# Antibody variants against a gammaproteobacterial transposase

The antibody Fv covers a short loop of the transposase and the helices around it, a surface where acidic and polar side chains lie beside hydrophobic ones.

Target sequence: MQERKTYTREFKQRAASMVLDDNCSVLDVCASMQVGPTALRRWVDQVRKERQKGQPVPGTKAISEEQRELQQLRAKIKRLETEAEILKKATALLMSDPDRFS

Starting Fv: VH: EVQLVQSGAEVKKPGASVKVSCKASGYSLDDYSIHWVRQAPGQGLEWIGYISLYLDESTYRRKFQGRVTMTADTSTSTVYMELSSLRSEDTAVYYCARQLAGVSAGGFGYWGQGTLVTVSS VL: DVQVTQSPSSLSASVGDRVTITCRSSQSIISYFGNYLLSWYLHKPGKAPQLLIYEASKRASGVPDRFSGSGSGTDFTLTISSLQPEDFATYYCQQSYGKSATFGQGTKVEIK

Predicted structure:
Amino acid sequence: MQERKTYTREFKQRAASMVLDDNCSVLDVCASMQVGPTALRRWVDQVRKERQKGQPVPGTKAISEEQRELQQLRAKIKRLETEAEILKKATALLMSDPDRFS
Amino acid sequence: EVQLVQSGAEVKKPGASVKVSCKASGYSLDDYSIHWVRQAPGQGLEWIGYISLYLDESTYRRKFQGRVTMTADTSTSTVYMELSSLRSEDTAVYYCARQLAGVSAGGFGYWGQGTLVTVSS
Amino acid sequence: DVQVTQSPSSLSASVGDRVTITCRSSQSIISYFGNYLLSWYLHKPGKAPQLLIYEASKRASGVPDRFSGSGSGTDFTLTISSLQPEDFATYYCQQSYGKSATFGQGTKVEIK
């Protein structure tokens, strides 16, 4: 009996992010995560397009529940990345001149 | 068998440009990024940047931004690195490199033989 | 940008000595797959760098088992359990987190 694979949106985004953010090859991610290259390339293309658009064009077509969730997660990631960058800069300032913030 | 073969040594004057080639064989150039690393005499290894053909992206170390361009020709399986506005401190051996297979991004297991670029008046 | 700092910058040792080199990253360098993206290289003049260790602890093919890597978080170590004459060289750690790669300053291992 062959197993049919279904993937959560988080798994798809993680796999695509390894290619997009970690510079991993499609071949290696497929081998490591046991996914097909056609599916992974599709996920990579989808995530890349979503990153370029940011927000959907108002008044076009209804967004699926999965697409809406993805947009919300992308927005959250962007906020967390911005917050992390702010904390990184603040930490660097404290380490360079800790008495400045007495 | 993965191999990276680079173009020969170059002598350039200050202000000129140099274009170093790296011909890849044993894999598809679309599957892995090519990185460039240099070593000036008496200095350590210095990462310059990389080109990804699949993503149609290049990333350069900040100090080279604006002076380096990486391109590729998939029909010849060759990557090029061009460095402009050359100075004497750009004298170095330039290497192309590729990661090992697997999710080991940055474990450079495959290296070209190196290309000596000499910048002198 | 992720920075990596090696220690020491140089050391003198004899054949048979145990040698330890450390590398510290300025932030976490763990991949989505849970692996530390830290590599170690051996470099001799006139030759391309040779990969010794990848993913902090995995030995590259053909590398003798006297070379080992360890570490977690931001602190990483290359160990040579019994230094051989061919091991006198400069060693580099390298991070490859995200879309960048940076080498440490290098550690020169010299004969005593």

All structures and binding effects here are model predictions, so experiments might show otherwise. Numbering is sequential along each chain. Antibody residues are marked heavy or light, and unmarked residues belong to the target. Each variant is compared with its parent, the best design so far.

Variant 1. Q: How does heavy S52N with light Y32K fare?

A: It outperforms the start in silico and becomes the parent. In a shifted pose, heavy N52 in CDR-H2 hydrogen-bonds to N23, whereas serine had no stable partner. Light K32 in CDR-L1 keeps the tyrosine's contacts with R14 and M18 and adds a salt bridge to D22. Either substitution could be responsible.

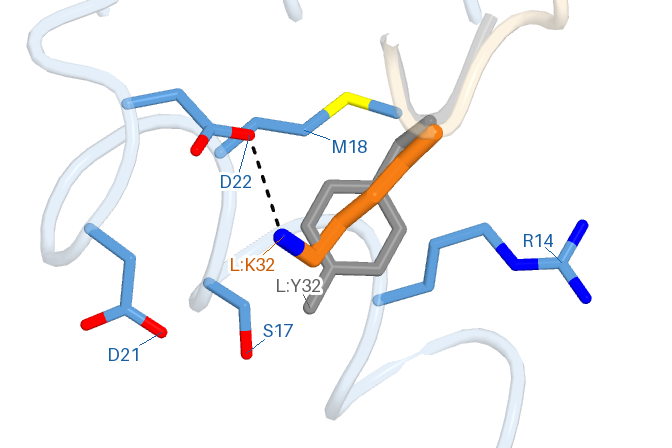
Light Y32K near R14, M18 and D22, with the old side chain gray, the new one orange and target residues blue. The close-ups each come from a single predicted structure, whose polar contacts are dashed; only those that persist from model to model count as bonds in the text.

Variant 2. Q: What does heavy Y54A/A101N do?

A: It is predicted to be severely damaging, with no reliable pose. Heavy Y54 in CDR-H2 lay against V19, V26 and R41, while heavy A101 in CDR-H3 only grazed D28. Losing the aromatic ring is a plausible cause, though it is not tested alone.

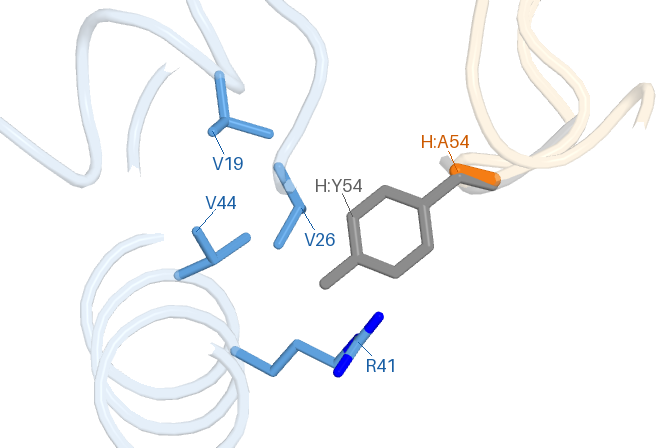
Heavy Y54A overlaid on the parent's pose, beside V19, V26, R41 and V44.

Variant 3. Q: Where does heavy Y50L with light F33L rank?

A: It ranks far higher, and both substitutions carry forward. The pose moves, and heavy L50 only brushes N23, where tyrosine packed. Light L33 retains M18 but gives up S32 and M33, and heavy Q99 loses a hydrogen bond to D28. These reduced contacts do not explain the gain.

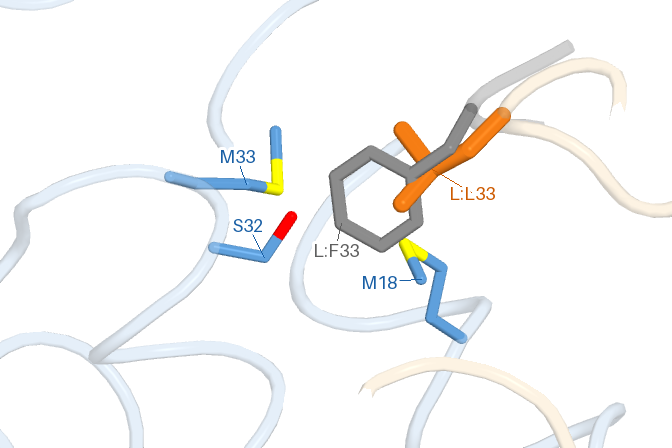
Light F33L beside M18, S32 and M33.

Variant 4. Q: What follows from heavy Y32R with light G98D?

A: The variant underperforms badly in silico. Heavy Y32 in CDR-H1 packed against S25 and D28 and hydrogen-bonded to the latter, whereas arginine offers only a salt bridge to D28. Light D98 in CDR-L3 brings a carboxylate near D21. Lost packing, charge repulsion or both may be at work.

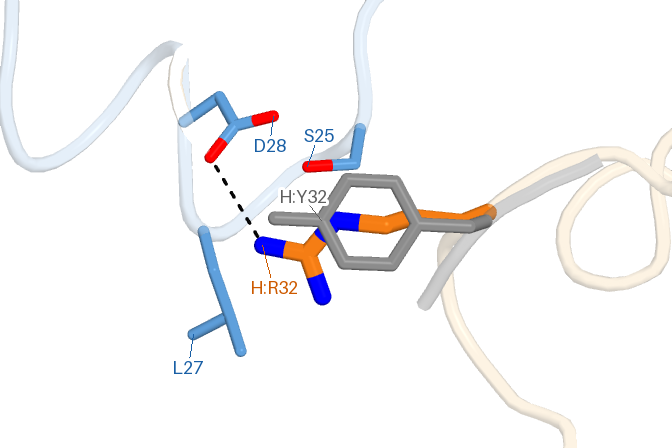
Heavy Y32R beside S25, L27 and D28.

Variant 5. Q: How does heavy V103Y with light K32H compare?

A: It is inferior by the score. Heavy V103 rested on S32, but tyrosine merely skims D28. Light H32 makes wider contacts, including a hydrogen bond to D21, without the salt bridge to D22. The larger ring may fit poorly in CDR-H3, but the two effects cannot be separated.

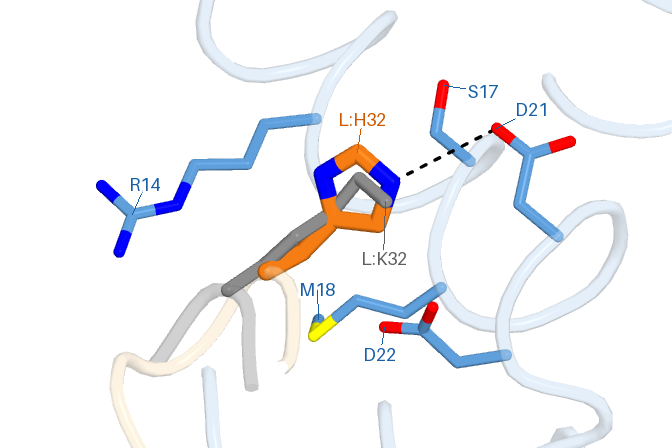
Light K32H among R14, S17, M18, D21 and D22.

Variant 6. Q: What is the effect of heavy L55R with light L33V?

A: The pair ranks far lower, and the model cannot place it reliably. Heavy L55 nestled against V19, L20 and R48, and light L33 against M18. Arginine probably suits neither the hydrophobic patch nor the positive R48, though the shorter valine may also contribute.

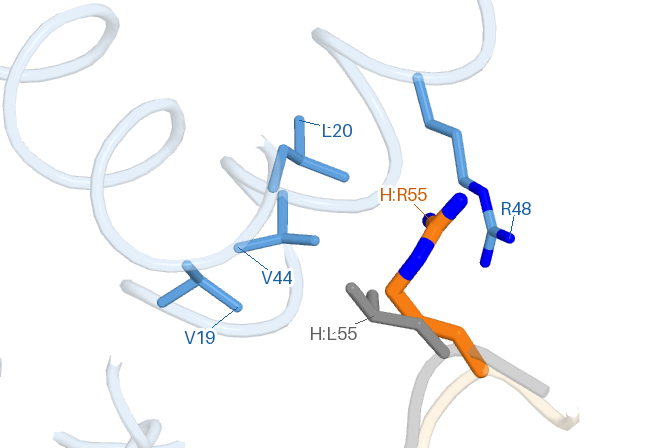
Heavy L55R overlaid on the parent's pose, beside V19, L20, V44 and R48.

Variant 7. Q: What happens with light L33F alone?

A: It is predicted to be tolerated, and the parent stays. Phenylalanine again reaches S32 and M33 as well as M18, in a shifted pose and without clear benefit. This points to heavy Y50L as the main source of the gain in variant 3.

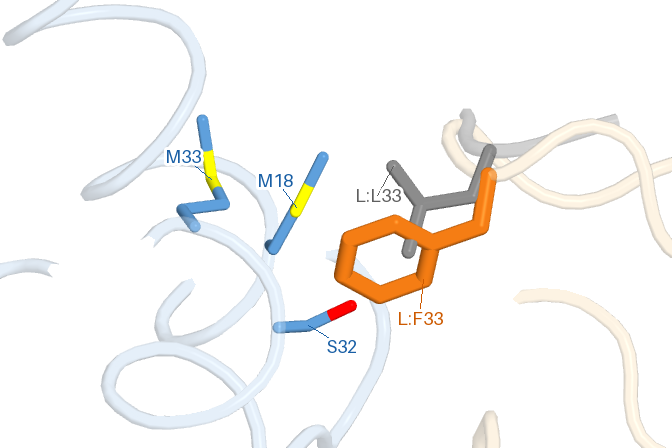
Light L33F beside M18, S32 and M33.

Variant 8. Q: How does heavy V103N with light G98L perform?

A: It underperforms in silico. As the pose adjusts, heavy N103 trades valine's packing on S32 for glancing contacts, while light L98 settles against D21. Losing a compact nonpolar side chain or adding bulk at the glycine could account for the decline.

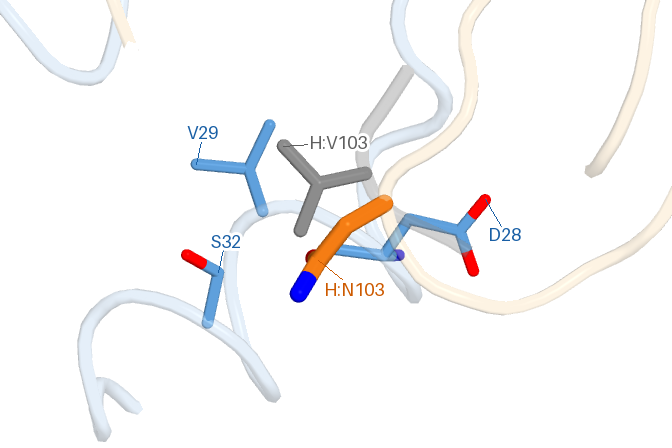
Heavy V103N near D28, V29 and S32.

Variant 9. Q: What does heavy L55E with light K32Y do?

A: It is far inferior by the score and has no dependable pose. Glutamate puts a charge where heavy L55 met V19 and L20, and tyrosine cannot form light K32's salt bridge to D22. Taken with variant 6, this suggests that the hydrophobic patch disfavors either charge, although neither is tested alone.

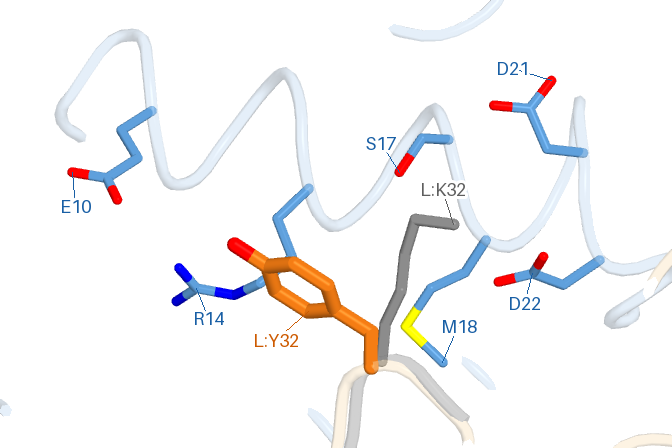
Light K32Y overlaid on the parent's pose, near R14, M18 and D22.

Variant 10. Q: Where does heavy Y54W rank?

A: It ranks far lower. Tryptophan keeps the contacts with V19, V26 and R41, adding V44 and a backbone hydrogen bond to R41, while heavy D56 reaches I63 and R68. The added contacts leave the drop unexplained, though the site may be sensitive to ring size or shape.

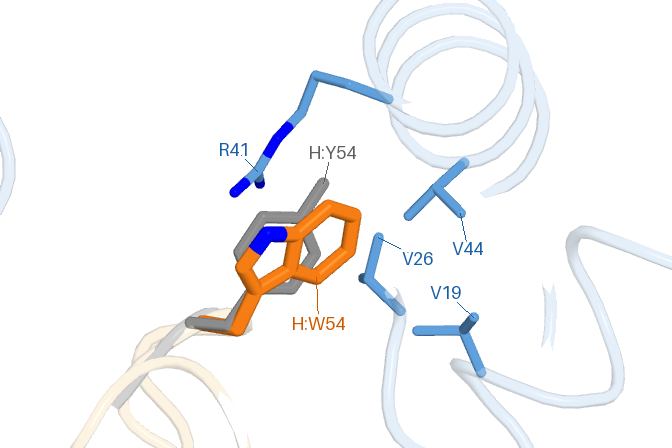
Heavy Y54W beside V19, V26, R41 and V44.

Variant 11. Q: What is the effect of heavy G106K?

A: It is predicted to be advantageous and joins the parent. Glycine had no lasting contact, whereas lysine reaches from CDR-H3 to hydrogen-bond with the backbone of D22 and N23, probably anchoring the target loop through its carbonyls. In the altered pose, heavy D31 gains a backbone hydrogen bond to S25, heavy L50 packs against N23, and heavy V103 meets V29.

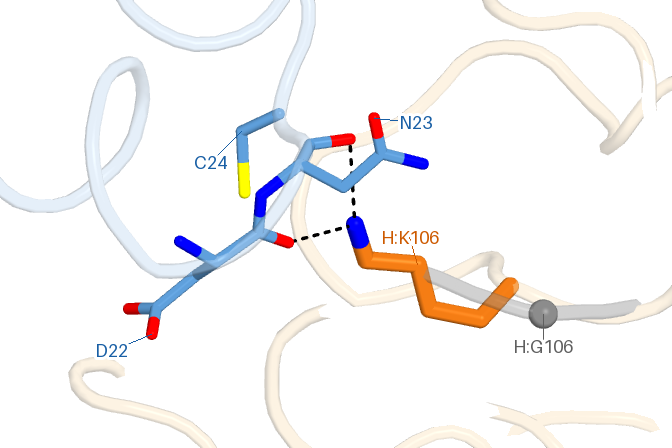
Heavy G106K beside D22, N23 and C24.

Variant 12. Q: How does heavy S33G/Y54L fare?

A: It ranks lower. Glycine removes heavy S33's hydrogen bond to N23, although heavy Q99 bonds to that residue as the pose moves. Heavy L54 scarcely reaches V19 and V26 and leaves R41, suggesting that leucine fills this site less well than tyrosine. Either loss could matter.

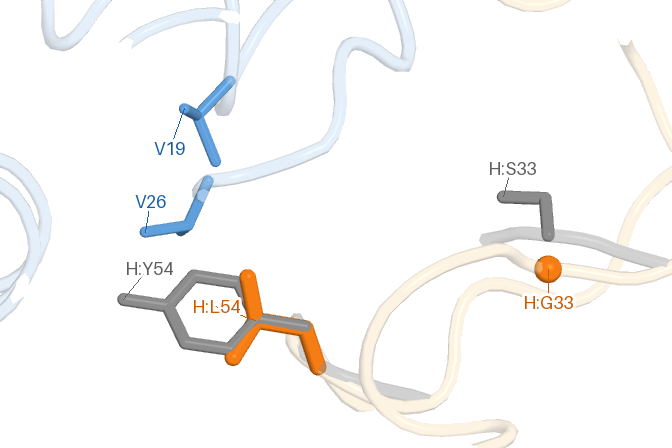
Heavy S33G/Y54L, with V19 and V26.

Variant 13. Q: What follows from heavy L55Y with light K99Y?

A: The combination is predicted to be highly damaging. Heavy Y55 adds V44 but loses the backbone hydrogen bond to R48, and neighboring heavy Y54 loses V19, possibly through crowding. Light Y99 touches more of the target than lysine did but removes a positive charge beside D21. Neither substitution can be singled out.

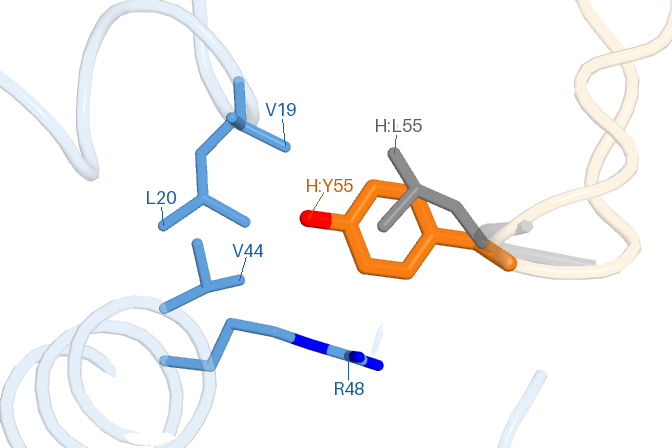
Heavy L55Y beside V19, L20, V44 and R48.

Variant 14. Q: How does light L33F/K58T compare?

A: It ranks about level with the parent and is not kept. Light F33 adds S32 and M33 to the M18 contact, again without evident benefit. At light 58 in CDR-L2, neither lysine nor threonine engages the target consistently.

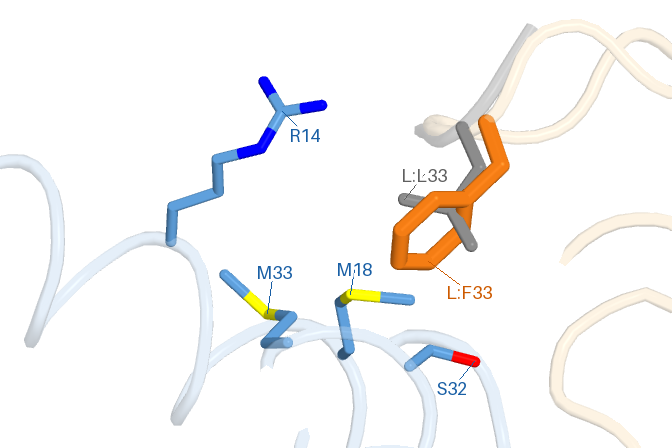
Light L33F near R14, M18, S32 and M33.

Variant 15. Q: What happens with light K32Q?

A: It is comparable by the score, so lysine stays. Glutamine keeps the M18 packing and the backbone hydrogen bond to R14, and replaces the salt bridge with hydrogen bonds to R14, S17 and D22. A positive charge appears optional here.

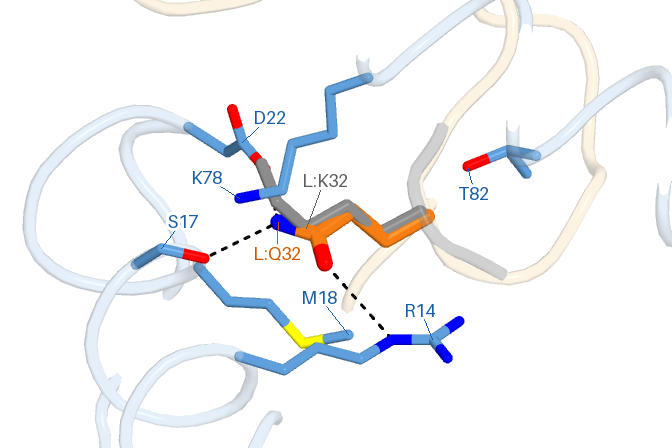
Light K32Q near R14, S17, M18 and D22.

Variant 16. Q: How does heavy N52S with light G98Y perform?

A: In silico, it underperforms by a wide margin. Serine forfeits heavy N52's hydrogen bond to N23, while light Y98, like glycine, only grazes D21, D22 and N23. The pose changes, parting heavy L50 from N23 and light K32 from M18. The missing bond, the added bulk or both may unsettle the fit.

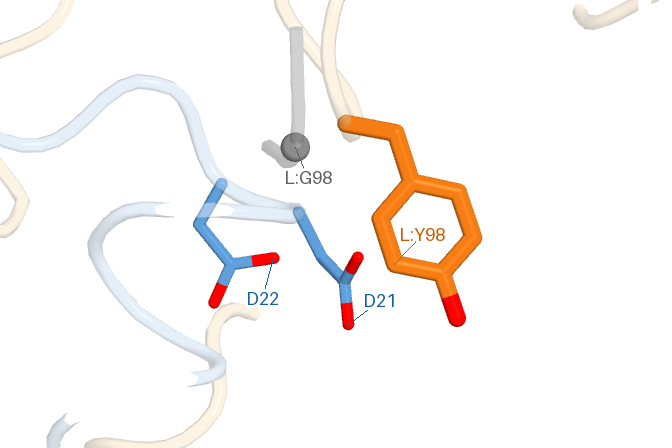
Light G98Y beside D21 and D22.

Variant 17. Q: What does light K32T do?

A: It is predicted to be tolerated, leaving the parent in place. Threonine still touches M18 but loses lysine's bonds to R14 and D22. Heavy L50 and light L33 also lose their packing. The unchanged ranking again suggests that the salt bridge is dispensable.

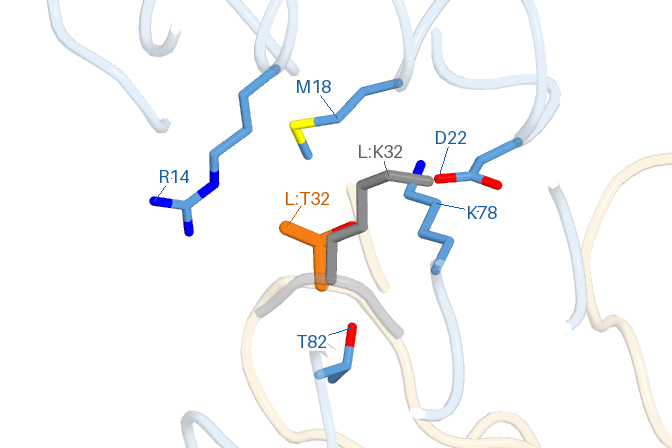
Light K32T near R14, M18 and D22.

The best design overall is variant 11, which carries heavy Y50L/S52N/G106K and light Y32K/F33L. It ranks far higher than the start, and its interface is predicted with confidence.

Final Fv: VH: EVQLVQSGAEVKKPGASVKVSCKASGYSLDDYSIHWVRQAPGQGLEWIGLINLYLDESTYRRKFQGRVTMTADTSTSTVYMELSSLRSEDTAVYYCARQLAGVSAKGFGYWGQGTLVTVSS VL: DVQVTQSPSSLSASVGDRVTITCRSSQSIISKLGNYLLSWYLHKPGKAPQLLIYEASKRASGVPDRFSGSGSGTDFTLTISSLQPEDFATYYCQQSYGKSATFGQGTKVEIK

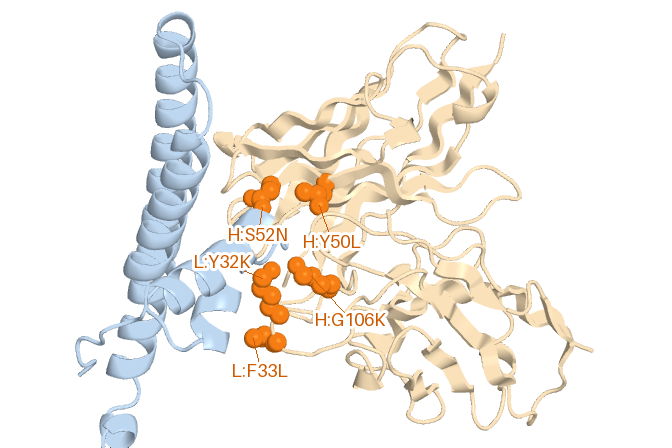
The final complex, with the target pale blue, the binder pale orange and side chains that differ from the start as orange spheres.

The predictions favor a binder that surrounds the target's D22 and N23 with hydrogen-bonding groups: serine at heavy 33, asparagine at heavy 52 and lysine at heavy 106, with leucine rather than tyrosine alongside at heavy 50. On the hydrophobic patch around V19, they favor tyrosine at heavy 54 and leucine at heavy 55. Heavy Y32 and a compact heavy V103 cover the region around D28, and light K99 lies against D21. M18 is less demanding, accepting lysine, glutamine or threonine at light 32 and leucine or phenylalanine at light 33.

The predictions disfavor tryptophan at heavy 54. Paired substitutions also argue, less directly, against smaller residues there, charged or aromatic ones at heavy 55, arginine at heavy 32, and replacing heavy V103 or light G98. Extra contacts alone are a poor guide to predicted binding on this surface.